Rounds of Mutation on a Nanobody Against a DNA Polymerase V Subunit

The target is the translesion error-prone DNA polymerase V autoproteolytic subunit from Neisseriales, possibly one domain of it.

Target sequence: MTLSLLPVALAPTAATTALMLARVQAGFPSPAASYAAGALDFNQYLVAHPPATFALYAAGDSMSDAGIDDGDLLVVDRAREAVSGDIVIVQLATEFTVKRLRKTPTGLELHPENARVPYPVLRPGDDEEWRLIGVVTFIVKHACPRSR
Starting nanobody sequence: QVQLQESGGGLVQPGGSLRLSCAASGLTSRIDIVGWFRQAPGKEREFVAMIDTLLGFTDYADSVKGRFTISRDNGKNTVYLQMDSLKPEDTAVYYCAARVHYSHLTRDEDKYNSWGQGTQVTVSS

Predicted starting complex, target first:
Amino acid sequence: MTLSLLPVALAPTAATTALMLARVQAGFPSPAASYAAGALDFNQYLVAHPPATFALYAAGDSMSDAGIDDGDLLVVDRAREAVSGDIVIVQLATEFTVKRLRKTPTGLELHPENARVPYPVLRPGDDEEWRLIGVVTFIVKHACPRSR
Amino acid sequence: QVQLQESGGGLVQPGGSLRLSCAASGLTSRIDIVGWFRQAPGKEREFVAMIDTLLGFTDYADSVKGRFTISRDNGKNTVYLQMDSLKPEDTAVYYCAARVHYSHLTRDEDKYNSWGQGTQVTVSS
């Protein structure tokens, strides 16, 4: 069984909005500082390397403790060198998976992050069919249903 | 393992064109990035161009941008370097290289772990 992903390159069209310079407290309210309007271009914010960036939807729950849930949009950067601790997309044979990367003296380990389900740690060898696809730089969630 | 073989080098006059080929064989499904490097006599090897085999993203050294085009044949595990408007300064041995297993769009030759033998390109009148 093969599952094909269709990476979507992000368009370079500007998508700007106002950026408040004051921070919003998540706990107790604080006195608001005066506002100063800036501009935020979402493409520039999300995409460090536009030719090397794509997005894909997460499936399953193997990374739920890392804040990745089924249906979340992952922004993936192929120009960023992956280091230990990064969340990465890896192709194992014909399947894509998202895992936490750990580099060890004996090789790569790909760690799930879900304490409730004992997904295995994967240790692909140099003689196996695999490749690292890129580093996940953003996880985008709907906080509110789109259809209201 | 991955094996790379360059071809298409030769002698050309300034302003002329050549197309280099890099044929990959062996366990080619592991190839993520293919690059071209060149080494002129007495100089260090330098980055020329690279292509991402997943999405087709490309990068070029400033000295060749607009004159050289890297591309690949989807069905044949072959990467091409089309070299137009050639100058005497482009004279060098051209090497094809691949990064296997890892994705990192990079100009750093130390990150490429499979190399061809090289093909000579000579631009002179």
């Amino acid at each position: 069984m093969t599952l094909s992903l269709l990476p979507v390159a992000l368009a370079p069209t500007a998508a700007t909005t106002a950026l408040m310079l004051a921070r919003v407290q998540a706990g107790f309210p604080s006195p608001a500082a005066s506002y100063a309007a800036g501009a935020l271009d979402f493409n520039q914010y999300l995409v460090a390397h536009p030719p090397a960036t794509f997005a894909l939807y997460a499936a399953g729950d193997s990374m739920s403790d890392a804040g990745i849930d089924d249906g979340d949009l992952l922004v993936v950067d192929r120009a960023r060198e992956a280091v230990s601790g990064d969340i990465v997309i890896v192709q194992l044979a014909t399947e894509f998976t998202v895992k936490r990367l750990r580099k060890t003296p004996t090789g790569l380990e790909l760690h799930p992050e879900n304490a409730r389900v004992p997904y295995p740690v994967l240790r692909p060898g140099d003689d196996e069919e695999w490749r690292l696809i890129g580093v996940v730089t953003f996880i985008v969630k709907h906080a509110c249903p789109r259809s209201r | 393992q991955v094996q790379l073989q360059e071809s298409g080098g030769g002698l050309v006059q300034p302003g002329g064109s050549l197309r280099l080929s890099c044929a990959a064989s062996g366990l080619t499904s592991r190839i993520d990035i293919v690059g071209w490097f060149r080494q002129a006599p007495g100089k260090e090897r330098e980055f020329v161009a690279m292509i991402d085999t997943l999405l087709g993203f490309t990068d070029y050294a400033d000295s060749v941008k607009g004159r050289f085009t890297i591309s690949r044949d989807n069905g044949k595990n072959t990467v091409y370097l089309q070299m137009d408007s050639l100058k005497p300064e482009d004279t060098a041995v051209y090497y094809c290289a691949a990064r296997v297993h890892y994705s990192h769009l990079t100009r750093d030759e130390d990150k490429y772990n499979s190399w061809g033998q090289g093909t000579q390109v000579t631009v002179s009148s």

Every structure and every change in binding described here comes from computer prediction, and nothing was measured in a laboratory. Residues are numbered sequentially along each chain as shown, not by an antibody scheme.

1. What happens when L54, in the nanobody's CDR2, becomes phenylalanine (L54F)? The mutation brings a predicted gain and joins the best design so far. The old leucine packs against the target's R78 and I133. The new phenylalanine still touches both and also reaches the target's P7, F54 and F96. A likely reason is size: the broad, nonpolar ring covers more of this largely hydrophobic patch than leucine does. The one contact lost is at the nanobody's S29, which no longer packs on the target's E129.

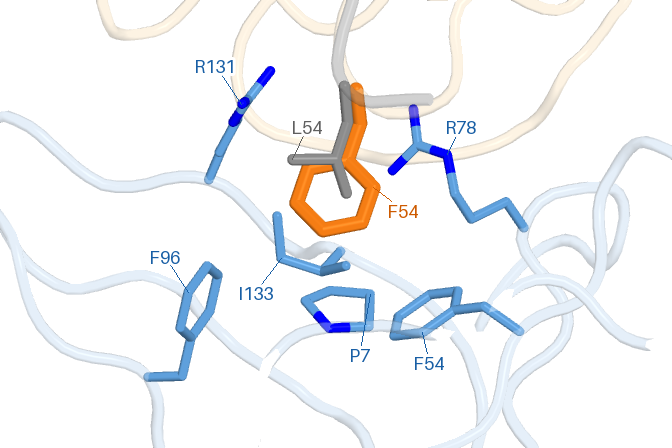
Close-up of L54F, with the old side chain in gray, the new one in orange, and the target's P7, F54, R78, F96, R131 and I133 in blue. Throughout, dashed lines are the polar contacts of just the one model drawn; the text counts only contacts that most of the models share.

2. Can S103, in CDR3, give up its hydroxyl group and become alanine (S103A)? Predicted affinity stays about the same, so the mutation is not kept. Serine and alanine make the same contacts here: a backbone-to-backbone hydrogen bond with the target's L132, and packing on L132 and I133. The hydroxyl has no listed bond to the target in this version of the design, which probably explains why removing it changes so little.

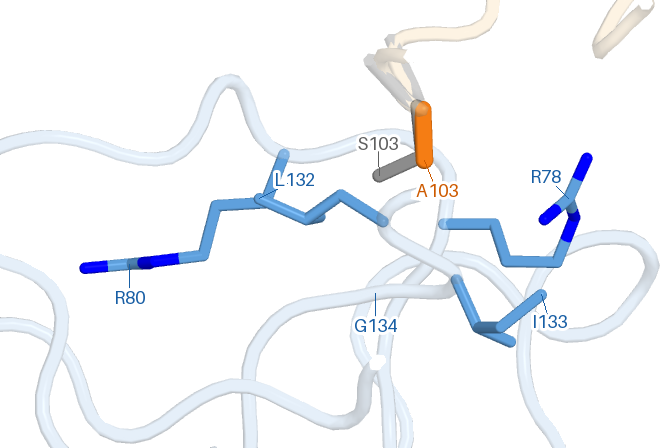
Close-up of S103A, with the target's R78, R80, L132, I133 and G134 drawn.

3. What if F54, the phenylalanine now in CDR2, becomes aspartate (F54D)? The mutant is predicted to bind more weakly, and F54 stays. The phenylalanine packs on the target's P7, F54, R78, F96 and I133; the aspartate keeps only R78, through a salt bridge. The whole nanobody also shifts on the target. Its D32 and R99 pick up salt bridges with the target's R131 and E81, but R30, I31 and T53 each lose a hydrogen bond. The inference is that a small charged group cannot replace a large nonpolar one among hydrophobic neighbors, even with an arginine close by to pair with.

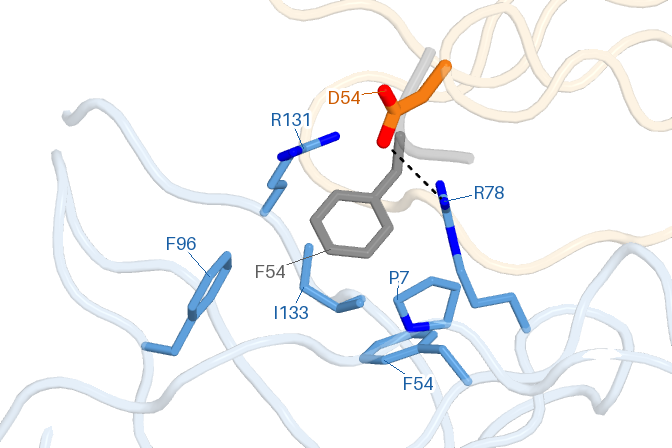
Close-up of F54D, with the target's P7, F54, R78, F96, R131 and I133 drawn.

4. Does it matter if D52, in CDR2, is lengthened to glutamate with its charge unchanged (D52E)? It does: the prediction is a loss, and the aspartate is retained. Both acids form a salt bridge with the target's R78, so the change shows up around them instead. The nanobody's D32 leaves R78 for the target's R131, while I31 and T53 lose their hydrogen bonds to that same R131. The extra length of glutamate may be what unsettles this cluster of charges, though the contacts cannot prove it.

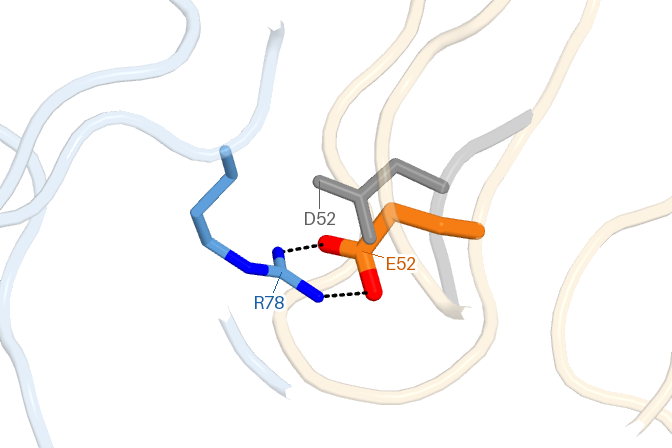
Close-up of D52E, with the target's R78 drawn.

5. How does the design respond when F57, near the end of CDR2, gains a hydroxyl group and becomes tyrosine (F57Y)? Hardly at all; predicted affinity is level with the best design so far, which stands unchanged. Phenylalanine and tyrosine both pack on the target's P51. The added hydroxyl finds no listed partner on the target, so it probably has little to offer. Elsewhere, the nanobody's F54 loses its contact with the target's P7, without a visible cost in the prediction.

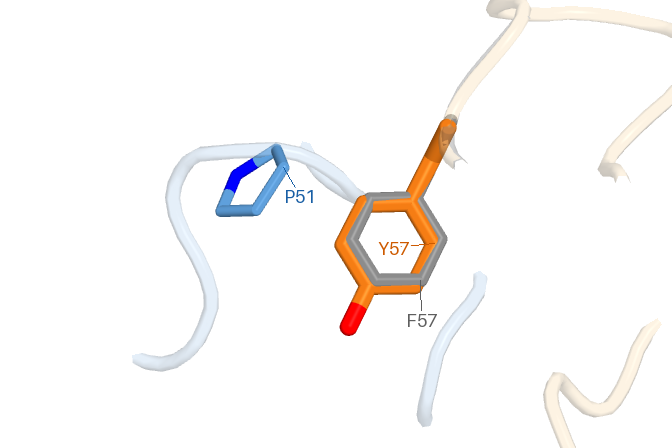
Close-up of F57Y, with the target's P51 drawn.

6. Would a phenylalanine serve at L55, next door to F54 in CDR2 (L55F)? Predicted affinity decreases, and the leucine remains. Leucine packs on the target's A52, F54 and R78. Phenylalanine keeps the last two and exchanges A52 for P7, so the count of neighbors hardly suffers. The changes nearby are more telling: the nanobody's F54 leaves P7 and moves onto R131, D32 gains a salt bridge with R131, and R30 loses its hydrogen bond to the backbone of the target's D126. One possible reading is that two bulky rings side by side compete for the same space.

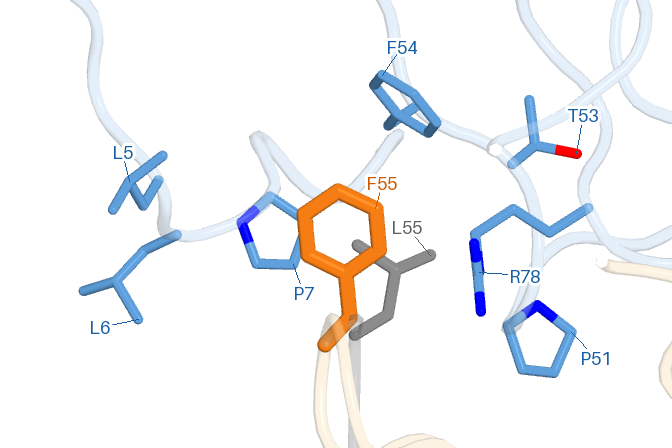
Close-up of L55F, with the target's L5, L6, P7, P51, T53, F54 and R78 drawn.

7. Is I31, in CDR1, interchangeable with leucine, a side chain of the same size and greasiness (I31L)? Apparently not, since the swap carries a predicted loss and is dropped. I31 holds the target's R131 through a hydrogen bond from its own backbone, and L31 has no steady contact with the target. The nanobody's T53 also loses its hydrogen bond to R131, F54 leaves P7, and S103 stops packing on L132. Because the missing bond belongs to the backbone, the likely issue is how the loop sits, not how greasy the side chain is.

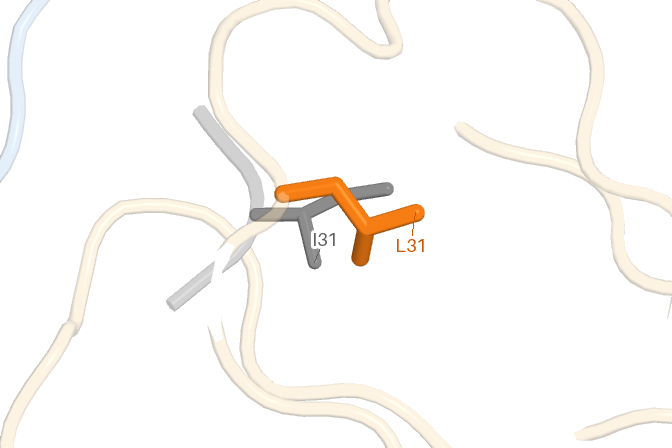
Close-up of I31L, where no target residue is close enough to be drawn.

8. What do two mutations do together, T53K in CDR2 and H101Q in CDR3? The pair brings a large predicted loss, and neither is adopted. Beforehand, T53 makes a hydrogen bond to the target's R131, while H101 bonds with D126, W130 and L132 and packs on D126 and W130. Afterward, the model cannot place the nanobody on the target with any confidence, so there are no new contacts to compare. Lysine would bring a positive charge toward the positive R131, which may hurt, but the two mutations were never separated and neither can be blamed alone.

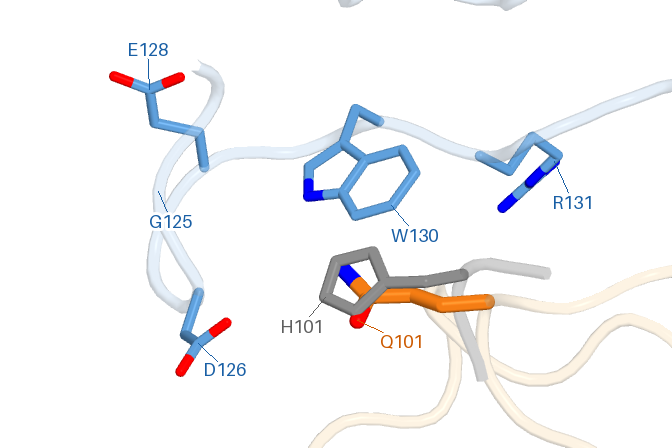
Close-up of H101Q, with the target's G125, D126, E128, W130 and R131 drawn.

9. How much depends on the side chain of Y102, in CDR3 (Y102G)? A great deal, by this prediction: glycine costs the design heavily, and the tyrosine stays. Y102 packs its ring on the target's W130. Glycine has no side chain to put there, and the model no longer settles on a trustworthy arrangement of the two proteins. The inference is that an aromatic residue here helps to anchor the loop. Glycine's flexibility could add to the damage, but the prediction does not separate the two effects.

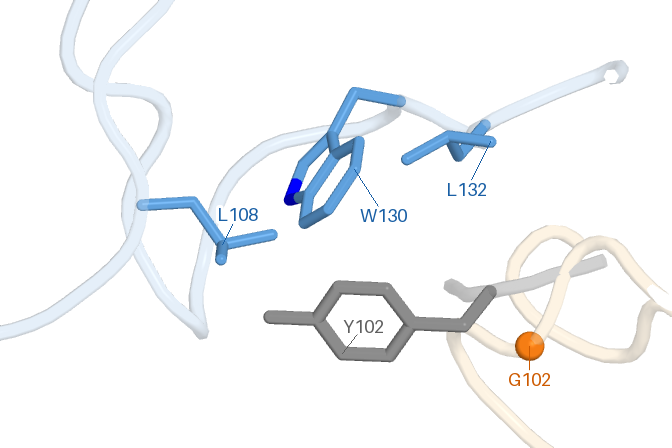
Close-up of Y102G, with the target's L108, W130 and L132 drawn.

10. What follows from changing two CDR3 histidines at once, H101R and H104Y? The double mutant is predicted to bind more tightly, and both mutations enter the best design so far. H101 already bonds to the backbone of the target's D126 and W130; R101 does the same and adds the backbone of E128, while packing on W130 and R131. H104 packs only on the target's E81, whereas Y104 spreads over A79, R80 and E81. Arginine's positive charge plausibly suits the acidic stretch around D126 and E128, and tyrosine offers a larger surface. How the gain divides between them is unknown.

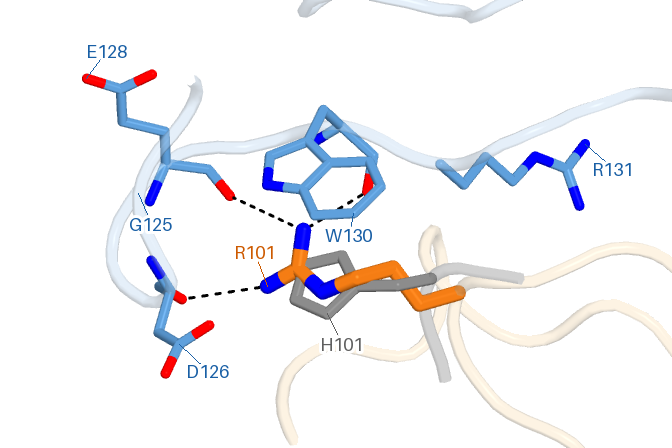
Close-up of H101R, with the target's G125, D126, E128, W130 and R131 drawn.

11. Can the ring at Y102 in CDR3 be made larger still, as tryptophan (Y102W)? Yes, with a further predicted gain, and W102 is kept. Tyrosine packs on the target's L108, W130 and L132. Tryptophan holds all three and extends to L101 and K103. Its larger aromatic surface is the probable reason, since this pocket is lined mostly by nonpolar residues. That reading also agrees with round 9, where taking the ring away did serious harm.

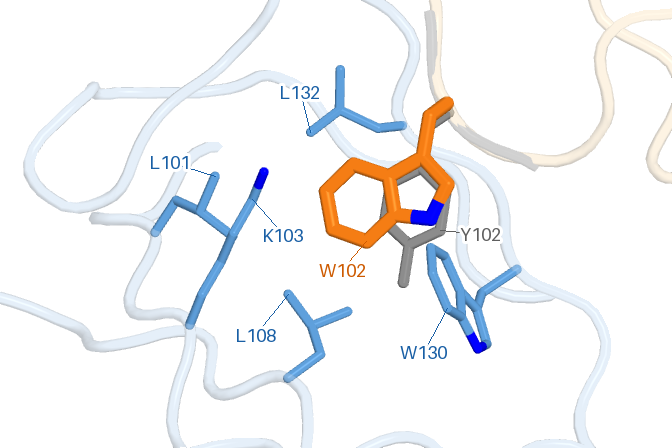
Close-up of Y102W, with the target's L101, K103, L108, W130 and L132 drawn.

12. With the target's positive R131 nearby, what does a negative charge do at I31 in CDR1 (I31E)? Predicted affinity falls sharply, and the isoleucine is restored. E31 makes only slight contact with R131 and loses the backbone hydrogen bond that I31 had there. Its neighbors suffer too: S29 lets go of the target's E129, and R30 gives up its bonds to the backbone of D126 and E128. Leucine lost the same backbone bond in round 7, so that bond seems a better guide to this position than charge attraction is.

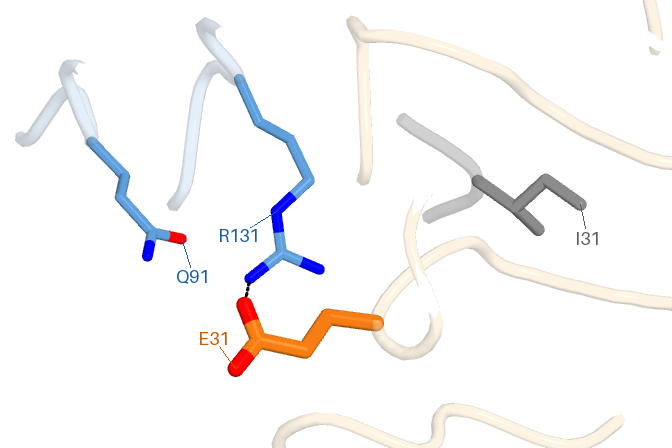
Close-up of I31E, with the old binder laid onto the new pose and the target's Q91 and R131 drawn.

13. Does L55F in CDR2 fare differently now that R101, W102 and Y104 are in place? The direction is the same but the predicted loss is now large, so L55 stays. The contacts point the other way: leucine packs on the target's F54 and R78, and phenylalanine keeps both while adding L5, L6 and P7. Nothing in the list of contacts accounts for the drop. It is a useful warning that touching more residues does not guarantee a better prediction.

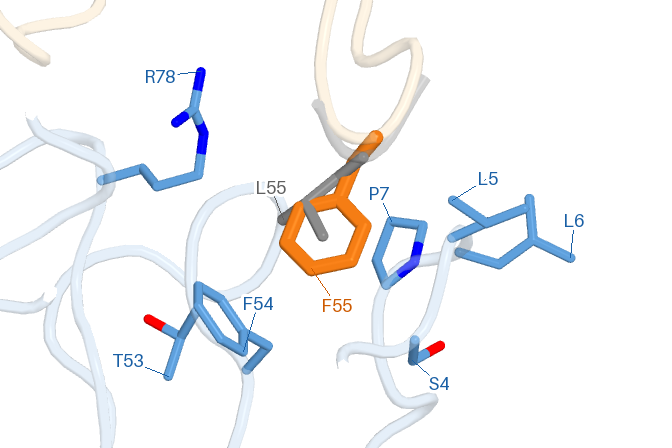
Close-up of L55F, with the target's S4, L5, L6, P7, T53, F54 and R78 drawn.

14. What if the nanobody's F54 carries a positive charge instead, as arginine (F54R)? The result is a large predicted loss, and the phenylalanine holds its place. F54 packs on the target's L3, F54, R78, F96 and I133. R54 gives up that whole set for a hydrogen bond to Q91 and a position against R131, where two positive charges sit close together. R30 also loses its salt bridge with the target's E129. Repulsion and the lost nonpolar packing both plausibly contribute; aspartate, with the opposite charge, lost that packing too.

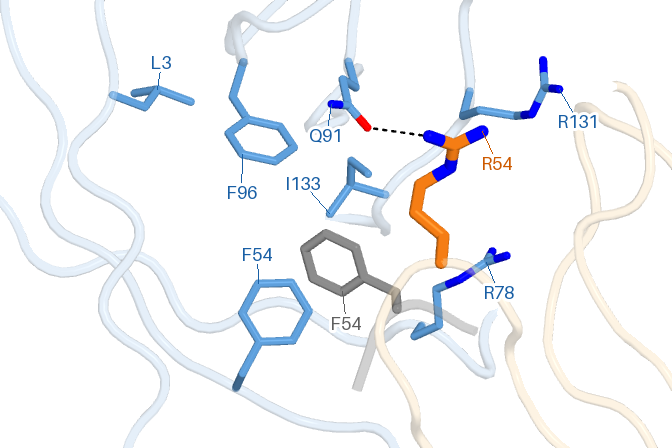
Close-up of F54R, with the target's L3, F54, R78, Q91, F96, R131 and I133 drawn.

15. S103A in CDR3 made no difference in round 2; what does it do on the current design? This time predicted affinity increases, and the alanine is kept. Both residues share the backbone-to-backbone hydrogen bond with the target's L132 and the packing on L132 and I133. Serine's side chain also bonds to the backbone of I133, and alanine gives that up, so the contacts alone do not explain the gain. Alanine may simply be more at ease beside two greasy residues, but why this shows only now is unclear.

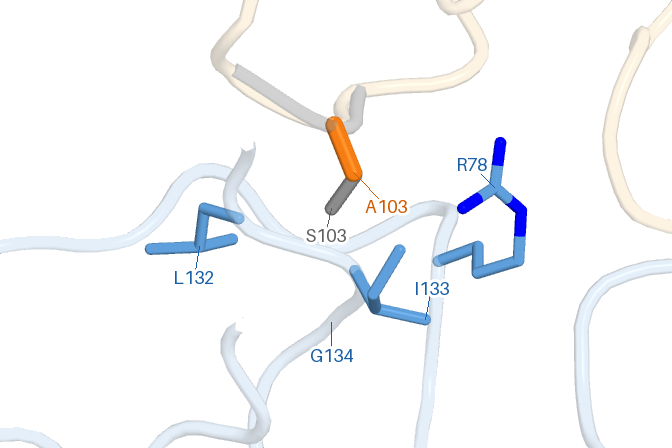
Close-up of S103A, with the target's R78, L132, I133 and G134 drawn.

16. Do F57Y and T58I, neighboring mutations in CDR2, achieve anything as a pair? No clear change is predicted, and the best design so far keeps F57 and T58. Residue 57 packs on the target's P51 with either ring, and residue 58 has no steady contact with the target as threonine or as isoleucine. A side chain that does not meet the target has little direct way to alter binding, which fits the flat result.

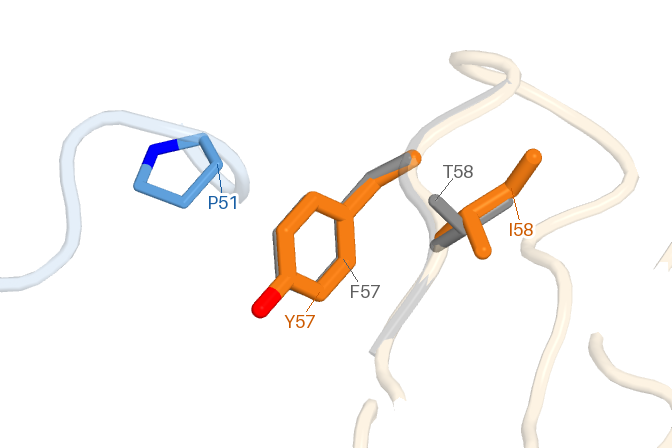
Close-up of F57Y and T58I, with the target's P51 drawn.

17. Finally, what does I33L do in CDR1? Predicted affinity is essentially unmoved, and I33 stays. Neither isoleucine nor leucine touches the target steadily at this position. The two are also alike in size and polarity, so a neutral outcome is unsurprising.

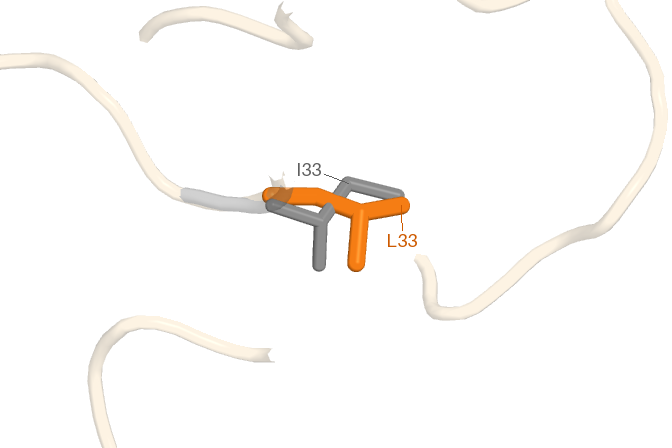
Close-up of I33L, where no target residue is close enough to be drawn.

The overall best is therefore the design from round 15, which carries L54F, H101R, Y102W, S103A and H104Y. Together these give a large predicted gain over the starting nanobody.

Final nanobody sequence: QVQLQESGGGLVQPGGSLRLSCAASGLTSRIDIVGWFRQAPGKEREFVAMIDTFLGFTDYADSVKGRFTISRDNGKNTVYLQMDSLKPEDTAVYYCAARVRWAYLTRDEDKYNSWGQGTQVTVSS

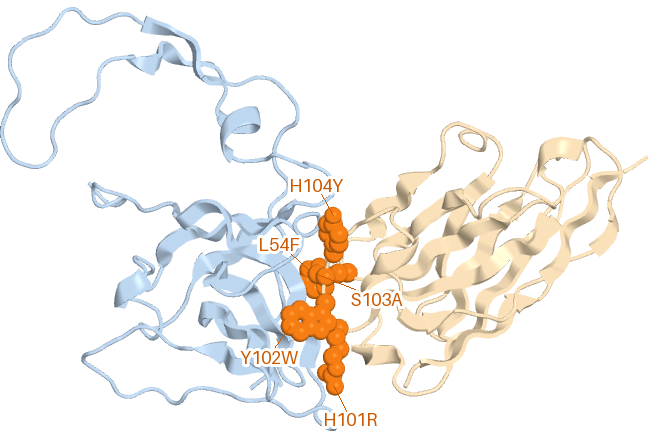
The whole final complex, with the target in pale blue, the binder in pale orange, and the side chains that differ from the start as orange spheres.

What does this target want from a binder? The predictions favor large aromatic side chains at two places. Position 54 calls for phenylalanine, set against the target's F54, F96 and I133; leucine does less there, and either charge does harm. Position 102 favors tryptophan over tyrosine, against W130 and its nonpolar neighbors, and glycine should be avoided.

Along the target's acidic stretch from D126 to E129, R101 looks well suited, and Y104 covers A79 to E81, though the two were only tested together. At 103, a small residue is enough: alanine is neutral in one background and helpful in another, while the backbone bond to L132 persists.

Other positions reward restraint. I31 is best left alone, because both leucine and glutamate lose its backbone bond to R131. D52 is favored over the longer glutamate facing R78, and L55 over phenylalanine in both backgrounds. Lysine at 53 and glutamine at 101 remain doubtful, having failed only as a pair. Positions 33, 57 and 58 tolerate the changes tried and offer little to gain from them.

R30, D32, L105 and K111 also touch the target in the final model but were never varied, so their importance is an expectation, not a tested result. The broad lesson is to match greasy surface with broad rings, pair charges with their opposites, and protect the loop shapes that hold backbone bonds.